Client: One aspartate on this target sits on a helix with arginines close by. It belongs to FtsE, a bacterial ATP-binding protein involved in cell division.

The target sequence is MITIEGLSKTYAGTGRPALNDIALQIPKGAIYGILGRSGAGKSTLIRCLNLLERPTSGRILVNGQDITQLNKAALRDYRLRTGMIFQHFNLLHARTVADNVAVPLEIAGVPRAAREARVRELLELVDLSEKAAAFPSQLSGGQKQRVGIARALAARPEVLLCDEATSALDPETTASVLALLADINQRLNLTIVLITHQLEVVKTICDHAALLEQGEIVESGKLADLLVTPWSRLRQSLLHDPQAEQEFLTRHGVQGRPLCGVA

The starting nanobody is QVQLQESGGGLVQPGGSLRLSCAASGRISSDDVMSWFRQAPGKEREFVAVAGGAGGFTFYADSVQGRFTVSRDDAKNTVYLQMNSLKPEDTAVYYCAIKKGGDYGDDYDYWGQGTQVTVSA

This is the structural model for those sequences.
Amino acid sequence: MITIEGLSKTYAGTGRPALNDIALQIPKGAIYGILGRSGAGKSTLIRCLNLLERPTSGRILVNGQDITQLNKAALRDYRLRTGMIFQHFNLLHARTVADNVAVPLEIAGVPRAAREARVRELLELVDLSEKAAAFPSQLSGGQKQRVGIARALAARPEVLLCDEATSALDPETTASVLALLADINQRLNLTIVLITHQLEVVKTICDHAALLEQGEIVESGKLADLLVTPWSRLRQSLLHDPQAEQEFLTRHGVQGRPLCGVA
Amino acid sequence: QVQLQESGGGLVQPGGSLRLSCAASGRISSDDVMSWFRQAPGKEREFVAVAGGAGGFTFYADSVQGRFTVSRDDAKNTVYLQMNSLKPEDTAVYYCAIKKGGDYGDDYDYWGQGTQVTVSA
Repeated sequence: MITIEGLSKTYAGTGRPALNDIALQIPKGAIYGILGRSGAGKSTLIRCLNLLERPTSGRILVNGQDITQLNKAALRDYRLRTGMIFQHFNLLHARTVADNVAVPLEIAGVPRAAREARVRELLELVDLSEKAAAFPSQLSGGQKQRVGIARALAARPEVLLCDEATSALDPETTASVLALLADINQRLNLTIVLITHQLEVVKTICDHAALLEQGEIVESGKLADLLVTPWSRLRQSLLHDPQAEQEFLTRHGVQGRPLCGVA
Repeated sequence: QVQLQESGGGLVQPGGSLRLSCAASGRISSDDVMSWFRQAPGKEREFVAVAGGAGGFTFYADSVQGRFTVSRDDAKNTVYLQMNSLKPEDTAVYYCAIKKGGDYGDDYDYWGQGTQVTVSA
């Protein structure tokens, strides 16, 4: 589905690349997580995938097409086939929920009646039918993200790119949004690429993962394979850490104390 | 000035196939949007499909998704509509339309004369 080959990005005036020789293969229909700390290059990488950032060198193949060689018209079409979901939503505040969801269809030339029908279907999918006439200022963070998801699906894309999509949300809302993304992946066989610094996101919905550090892919693969590889750093981070739990209990002086209320 | 000519319409049985063509004359750029619409008797004209430029983007009305395929040959200034698994409700006059790049509205700028498609049991 997506093949990244030798991808590097260096911003003007910096001596150190934000991305250095990235190579990655993202299978069709996968939920592929890219995990890394702040400053690891995650946002640069995902922005290169929709060409909001142009790489300095290397190439990105999407279904065999090198997107780094697309002209303006072809890039517009590529971006219509690629949904983007943002941490801070990126909604148009002067437009309603329905109008925000319709934006990709407006760009594509789909007329109003057909746009309205598609938007209605999508708002039902994300459980926001009652908010169609509302404005973004009237929504919770979780509702804003559901609008962003509906907008990203409007033109029936092949890929969703999620840039820290749950990082601004509380844990319960995060779980709800992740469940929605997993359902969309399953029902539509849609490829989802997400960046996150949260191990729980990878654990909850991903089937593949990559670890990104200082602009480089340190480890990557199918989670089923990584989880049976003892030296995998992703495995070590994702599996429960009984030693940390023990240290927590010891720090509070309750190790070995019986639980209350046992008859 | 752009002139559009549809062809390929006709009578077909349910489950059959037709391929419509729309030849454009005049200046067409890769930024222009080329689309198919249809109008059944007594109904408003409705969107069928849109073909994007060189990037290969396509989008279909729900009623035809999976059955119709739109394509575009910029070298010939032609857009095609392959219609498979036709149903009686697909009976309509089919129109080709172009929206020029940089258009500031929902309206399409140029329309063809239409070609009749009839699906009859």

Numbering runs sequentially along each chain, with no antibody scheme. How do they meet?

Consultant: All structures and effects here are computed predictions, judged at the interface, not measurements. The binder's CDR2 backbone hydrogen-bonds to that aspartate, the target's Asp77. Its framework covers target Pro111 and reaches Arg156, while CDR3 meets Gly109, Arg112 and Arg115.

Client: The first trial changes the binder with Asp31→Ile in CDR1 and Tyr108→Leu in CDR3. What happens?

Consultant: The pair is strongly disfavored by the calculation, so the starting design remains the baseline. Asp31 only grazes target Ala73, but Tyr108 hydrogen-bonds to the backbone of target Gly109. Neither replacement keeps a steady contact, and this trial cannot separate their effects.

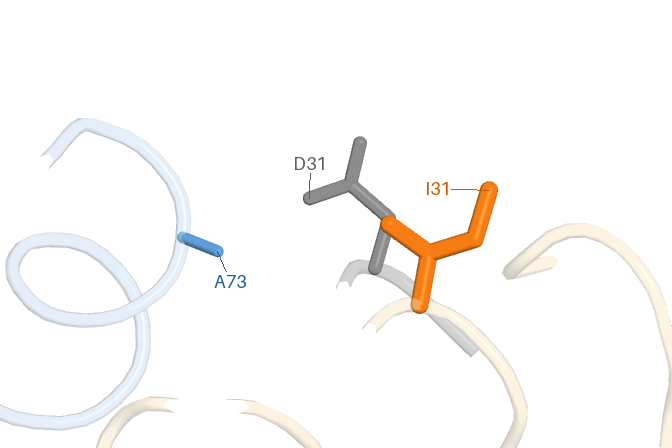
Asp31→Ile near target Ala73, with the old side chain gray, the new one orange and target residues blue. Each close-up shows one of several predicted models, with close polar atoms joined by dashes; the text follows the consensus of the predictions, so the two can differ.

Client: What about Phe57→Tyr in CDR2?

Consultant: It is a predicted gain and becomes the baseline. The ring still lies against target Asp77, Leu80, Ala108 and Ala155. Tyrosine adds packing on Arg81 and a hydrogen bond to the Ala155 backbone, either of which may help here.

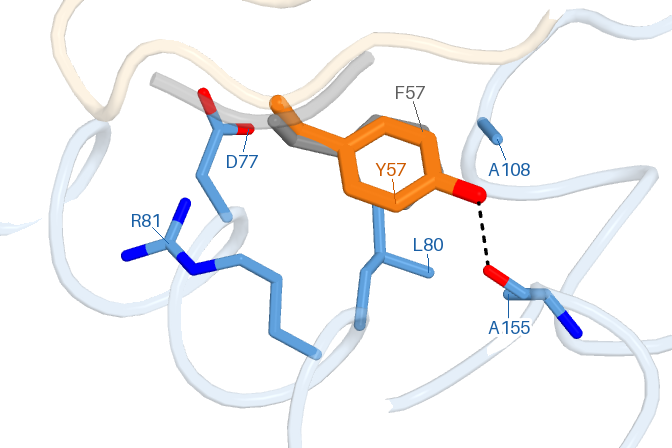
Phe57→Tyr with target Asp77, Leu80, Arg81, Ala108 and Ala155.

Client: And the same mutation nearby, Phe59→Tyr?

Consultant: The prediction is essentially unchanged, so Phe59 stays. Tyrosine keeps the packing on target Leu105, Val110 and Arg156, loses Arg118 and Ala155, and gains no hydrogen bond to the target.

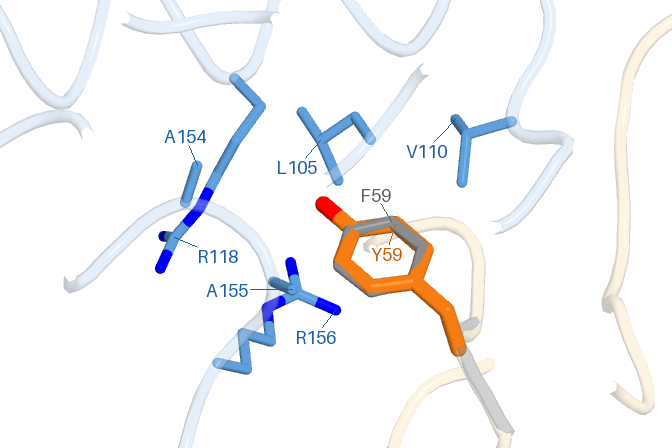
Phe59→Tyr with target Leu105, Val110, Arg118, Ala155 and Arg156.

Client: How does Gly53→Phe in CDR2 fare together with Lys99→Arg in CDR3?

Consultant: They are predicted to stabilize the complex, and both enter the baseline. Phe53 keeps glycine's backbone bond to target Asp77 and adds a ring against Ala73, Arg76 and Ile107. Where Lys99 has no steady partner, Arg99 hydrogen-bonds to the backbone of target Glu106 and Ile107. Binder Asp31 also gains a salt bridge to target Arg76, though binder residues 55 and 57 give up some backbone bonding. The credit belongs to the pair.

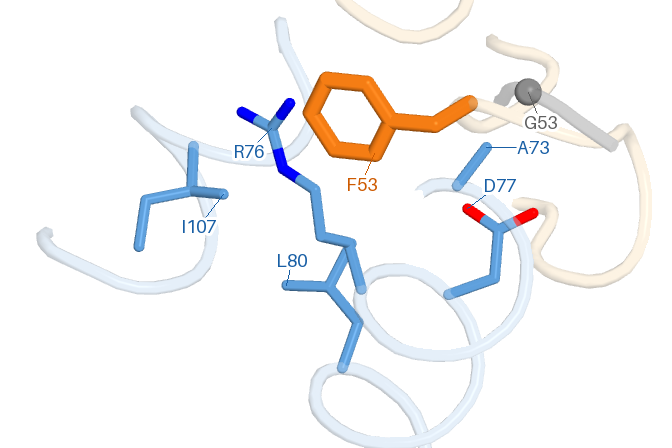
Gly53→Phe with target Ala73, Arg76, Asp77, Leu80 and Ile107.

Client: What does Gly56→Ser do in CDR2?

Consultant: The calculation favors it, and it is carried forward. Serine keeps the backbone bonds to target Asp77 and Arg81, and its hydroxyl bonds to them too. Binder Phe53 now reaches target Leu80, and binder Tyr57 regains its backbone bond to Asp77. A short polar side chain may help seat the loop.

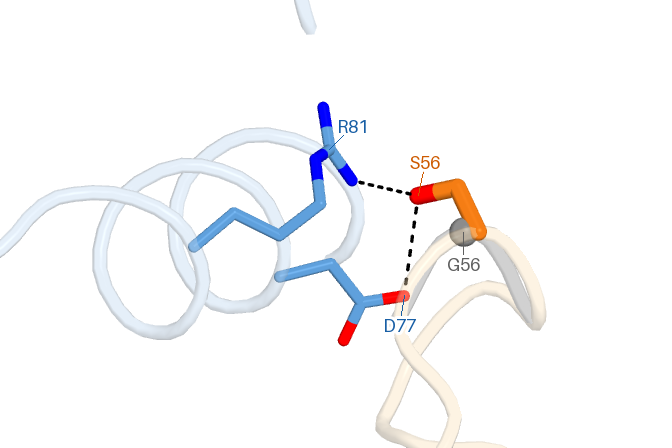
Gly56→Ser with target Asp77 and Arg81.

Client: What about Tyr108→Leu alone?

Consultant: That is a large predicted loss, so the baseline stands. Binder Tyr108 packs against target Gly109 and bonds to its backbone, while leucine does neither. Glycine leaves the backbone exposed, which probably suits a long, flat side chain with a polar tip.

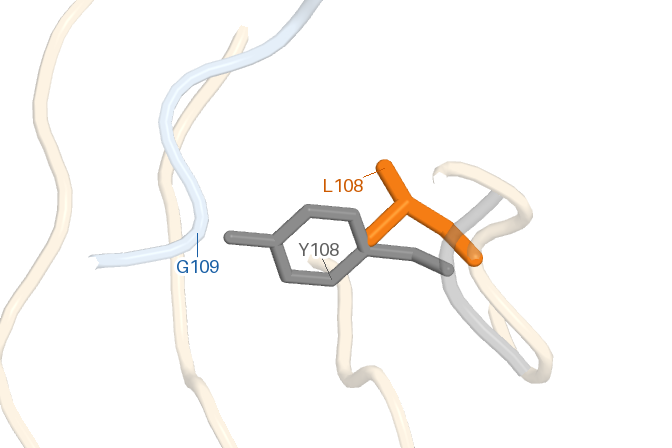
Tyr108→Leu with target Gly109.

Client: Suppose we go back with Tyr57→Phe?

Consultant: The calculation sees no real difference, and Tyr57 is retained. Phenylalanine keeps all the packing, including target Arg81, but loses the bond to the Ala155 backbone. The hydroxyl therefore seems dispensable in this setting, despite the earlier gain.

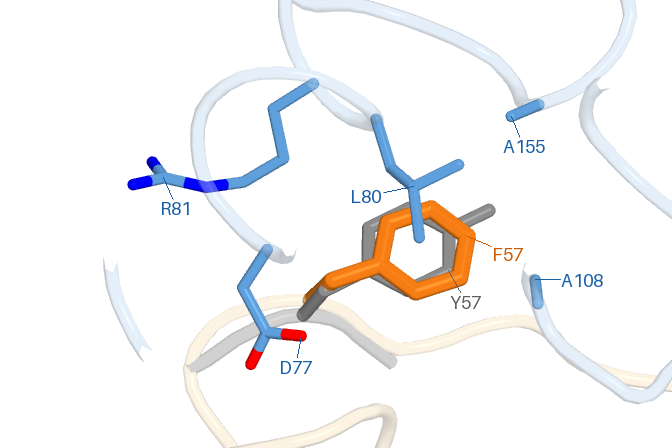
Tyr57→Phe with target Asp77, Leu80, Arg81, Ala108 and Ala155.

Client: And Phe53→Gly with Asp106→Leu in CDR3?

Consultant: This is predicted to destabilize the complex, and neither is kept. Glycine retains the backbone bond to target Asp77 but loses the ring's packing. Binder Leu106 trades salt bridges with target Arg112 and Arg115 for contact with target Glu106. Either mutation could be responsible.

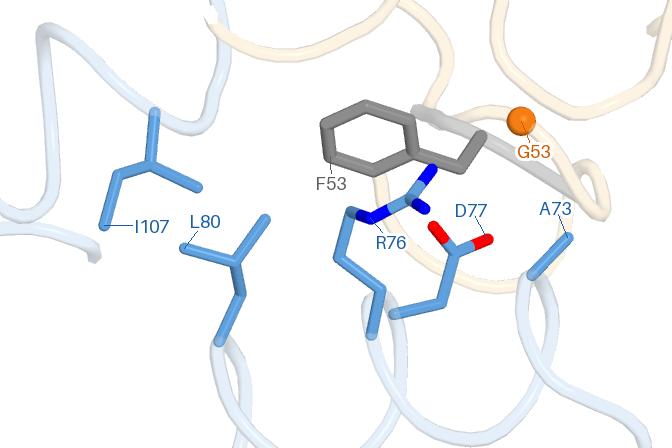
Phe53→Gly with target Ala73, Arg76, Asp77, Leu80 and Ile107.

Client: How about Asp31→Ile with Arg99→Ser?

Consultant: The calculation disfavors them, leaving the baseline in place. Isoleucine only brushes target Arg76, where aspartate forms a salt bridge, and serine loses arginine's bonds to the target backbone at Glu106 and Ile107. Their shares of the loss are unclear.

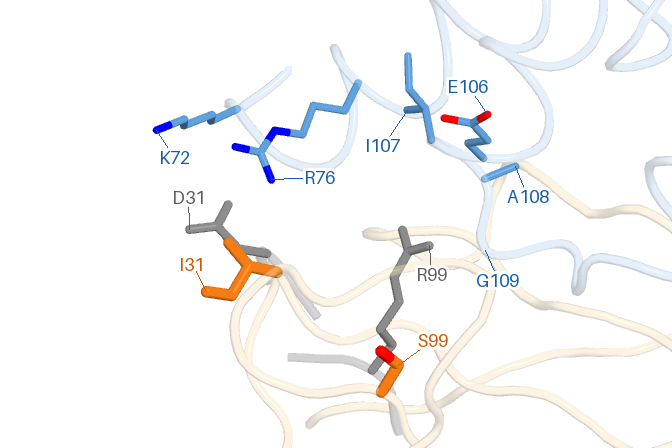
Arg99→Ser and Asp31→Ile with target Arg76, Glu106 and Ile107.

Client: What comes of Arg99→Phe?

Consultant: A large predicted loss, so Arg99 stays. The ring merely skims target Gly109 and cannot donate hydrogen bonds to Glu106 and Ile107. Those residues lie near a helix end, where exposed carbonyls plausibly suit arginine's donors and positive charge.

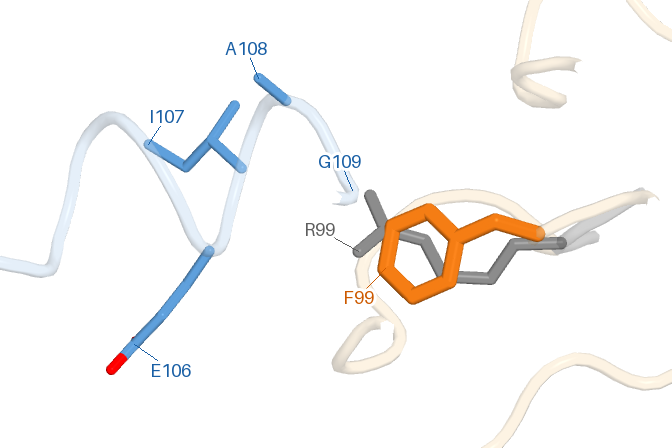
Arg99→Phe with target Glu106, Ile107, Ala108 and Gly109.

Client: Over in CDR1, Ser30→Tyr?

Consultant: It is neutral in the calculation and is not adopted. Serine touches target Ala73, and tyrosine extends to Lys72 and Arg76, but binder Asp31 loses its salt bridge to Arg76. The changes may offset each other.

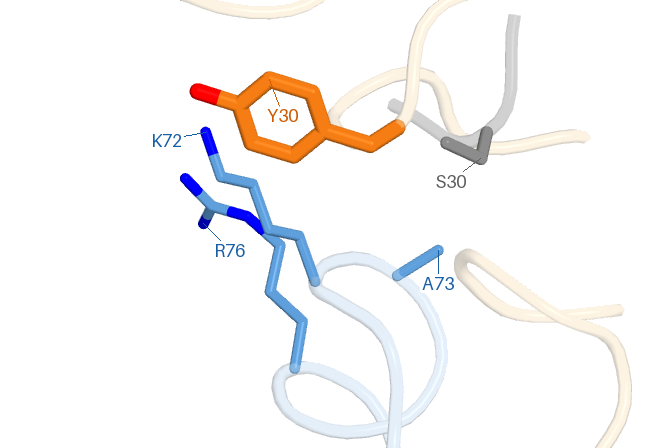
Ser30→Tyr with target Lys72, Ala73 and Arg76.

Client: And Ser56→Lys with Tyr108→Phe?

Consultant: Together they are predicted to destabilize the complex greatly, and both are dropped. Lys56 lies against target Asp77 and keeps its backbone bond there, but loses the hydroxyl's bonds and the link to Arg81. Binder Phe108, lacking a hydroxyl, hardly meets target Gly109. That echoes the leucine result, though lysine may contribute too.

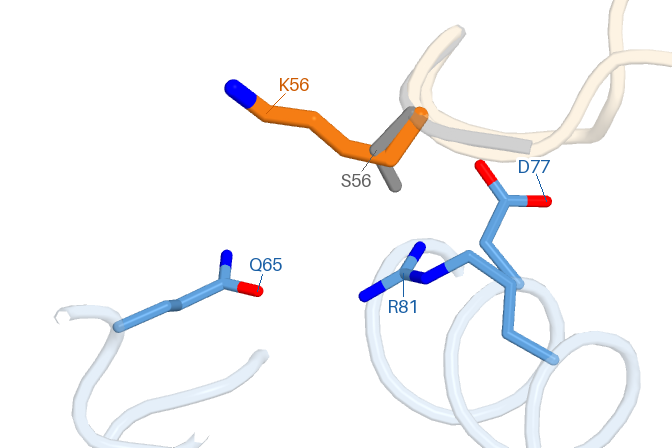
Ser56→Lys with target Gln65, Asp77 and Arg81.

Client: What about Phe59→Leu with Asp106→Asn?

Consultant: That is a predicted loss, and the baseline holds. Leu59 makes only glancing contact where the ring rests on target Leu105, Val110 and Arg156, and binder Tyr60 loses its backbone bond to Arg156. Uncharged binder Asn106 gives up the salt bridges to target Arg112 and Arg115. Neither mutation can be singled out.

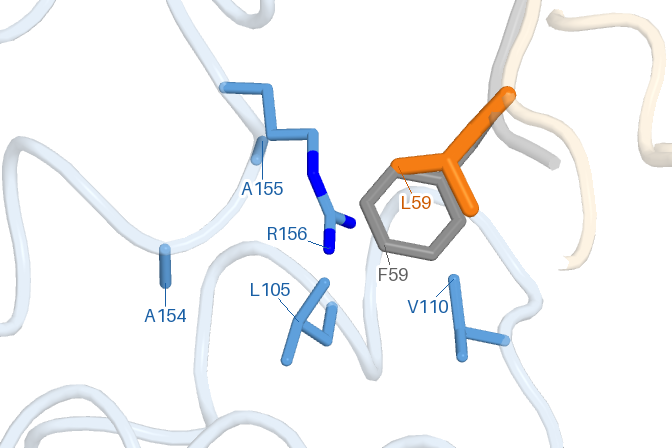
Phe59→Leu with target Leu105, Val110, Ala155 and Arg156.

Client: How is Ser56→Asp received?

Consultant: The predicted outcome is about level, and Ser56 remains. Aspartate keeps the backbone bond to target Asp77 and packs against it, but brings like charges together and loses the bonds to Arg81. The contacts don't explain this tolerance, which suggests serine's particular bonds are not essential.

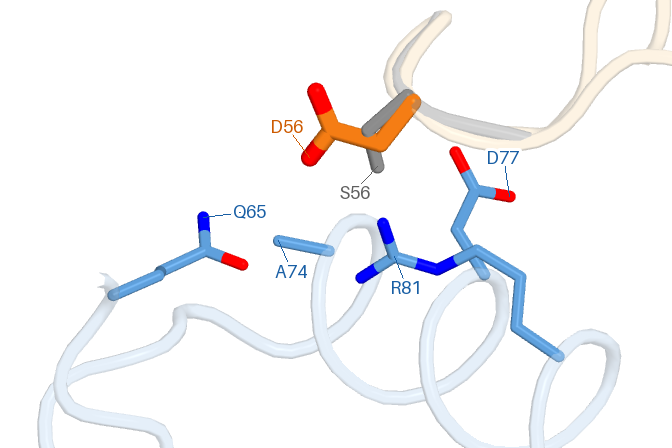
Ser56→Asp with target Asp77 and Arg81.

Client: And Gly52→Asp with Ser56→Arg, both in CDR2?

Consultant: The calculation strongly disfavors the combination, so it is discarded. Gly52 scarcely meets the target, whereas Asp52 forms a salt bridge with target Arg76 but presses against the like-charged Asp77. Arg56 loses serine's side-chain bonds and sits near target Arg81, another like charge. Binder Asp31 loses its salt bridge, and binder Phe53 leaves target Ala73 and Arg76. Repulsion and crowding may both be involved.

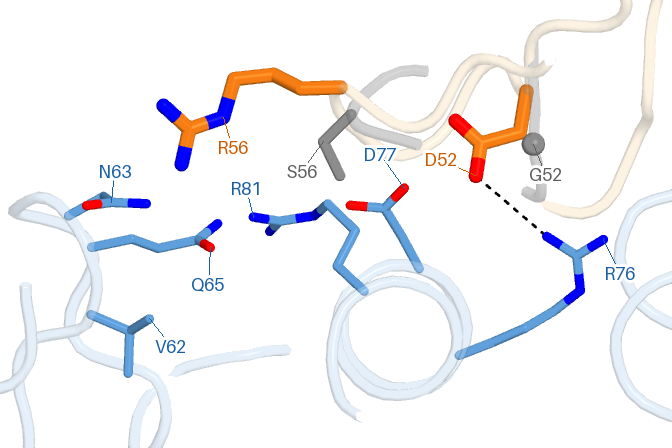
Ser56→Arg and Gly52→Asp with target Arg76, Asp77 and Arg81.

Client: What does Ser30→Asp give?

Consultant: No appreciable predicted change, so Ser30 stays. Aspartate keeps the contact with target Ala73, adding packing on Lys72 and a backbone bond to Arg76. As with tyrosine, extra contacts here bring no evident benefit.

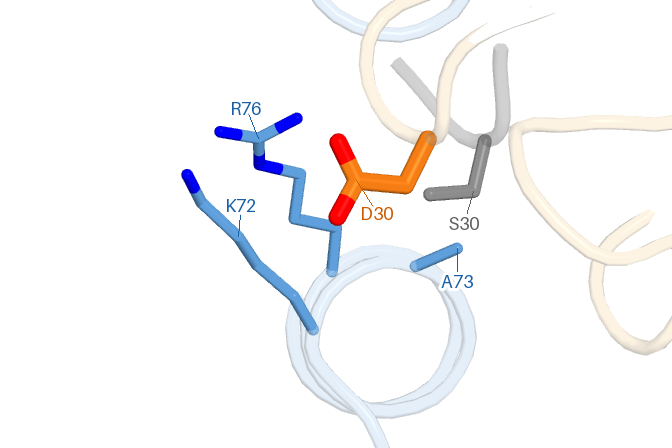
Ser30→Asp with target Lys72, Ala73 and Arg76.

Client: And Arg99→Ala?

Consultant: It is disfavored by the calculation and is not kept. Alanine cannot bond to the target backbone at Glu106 and Ile107, and binder Phe53 slips off target Leu80 and Ile107. This supports a role for arginine's bonds, though the contacts don't show why phenylalanine costs more.

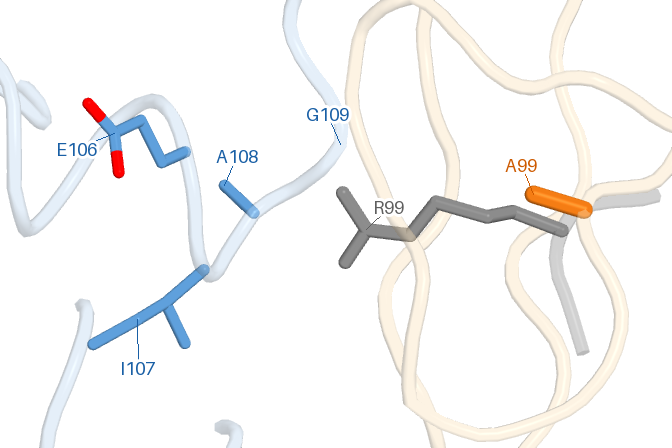
Arg99→Ala with target Glu106, Ile107, Ala108 and Gly109.

Client: Which design comes out best overall?

Consultant: The one carrying Gly53→Phe, Gly56→Ser, Phe57→Tyr and Lys99→Arg. It is a large predicted gain over the start, with a confidently modelled interface, although real binding is unknown.

Its sequence is QVQLQESGGGLVQPGGSLRLSCAASGRISSDDVMSWFRQAPGKEREFVAVAGFAGSYTFYADSVQGRFTVSRDDAKNTVYLQMNSLKPEDTAVYYCAIRKGGDYGDDYDYWGQGTQVTVSA

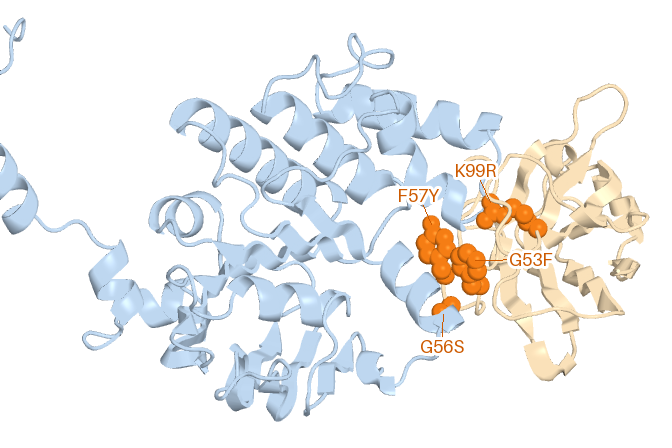
The whole final complex, with the target pale blue, the binder pale orange and side chains that differ from the start as orange spheres.

Client: So what does this target want from a binder?

Consultant: Most clearly, the predictions favor side chains that hydrogen-bond to the target's backbone from Glu106 to Gly109: arginine at binder position 99 and tyrosine at 108. They also favor a CDR2 whose backbone holds target Asp77, with a short polar residue at 56 and either phenylalanine or tyrosine at 57 and 59. Binder Phe53 over target Ala73 and Arg76, and binder Asp106 facing target Arg112 and Arg115, look worth keeping, but neither is changed alone. Binder position 30 appears tolerant.

The calculation argues against leucine at binder position 108, and against alanine or phenylalanine at 99. Long positive side chains at 56 and aspartate at 52 also look risky, though that evidence comes only from paired mutations.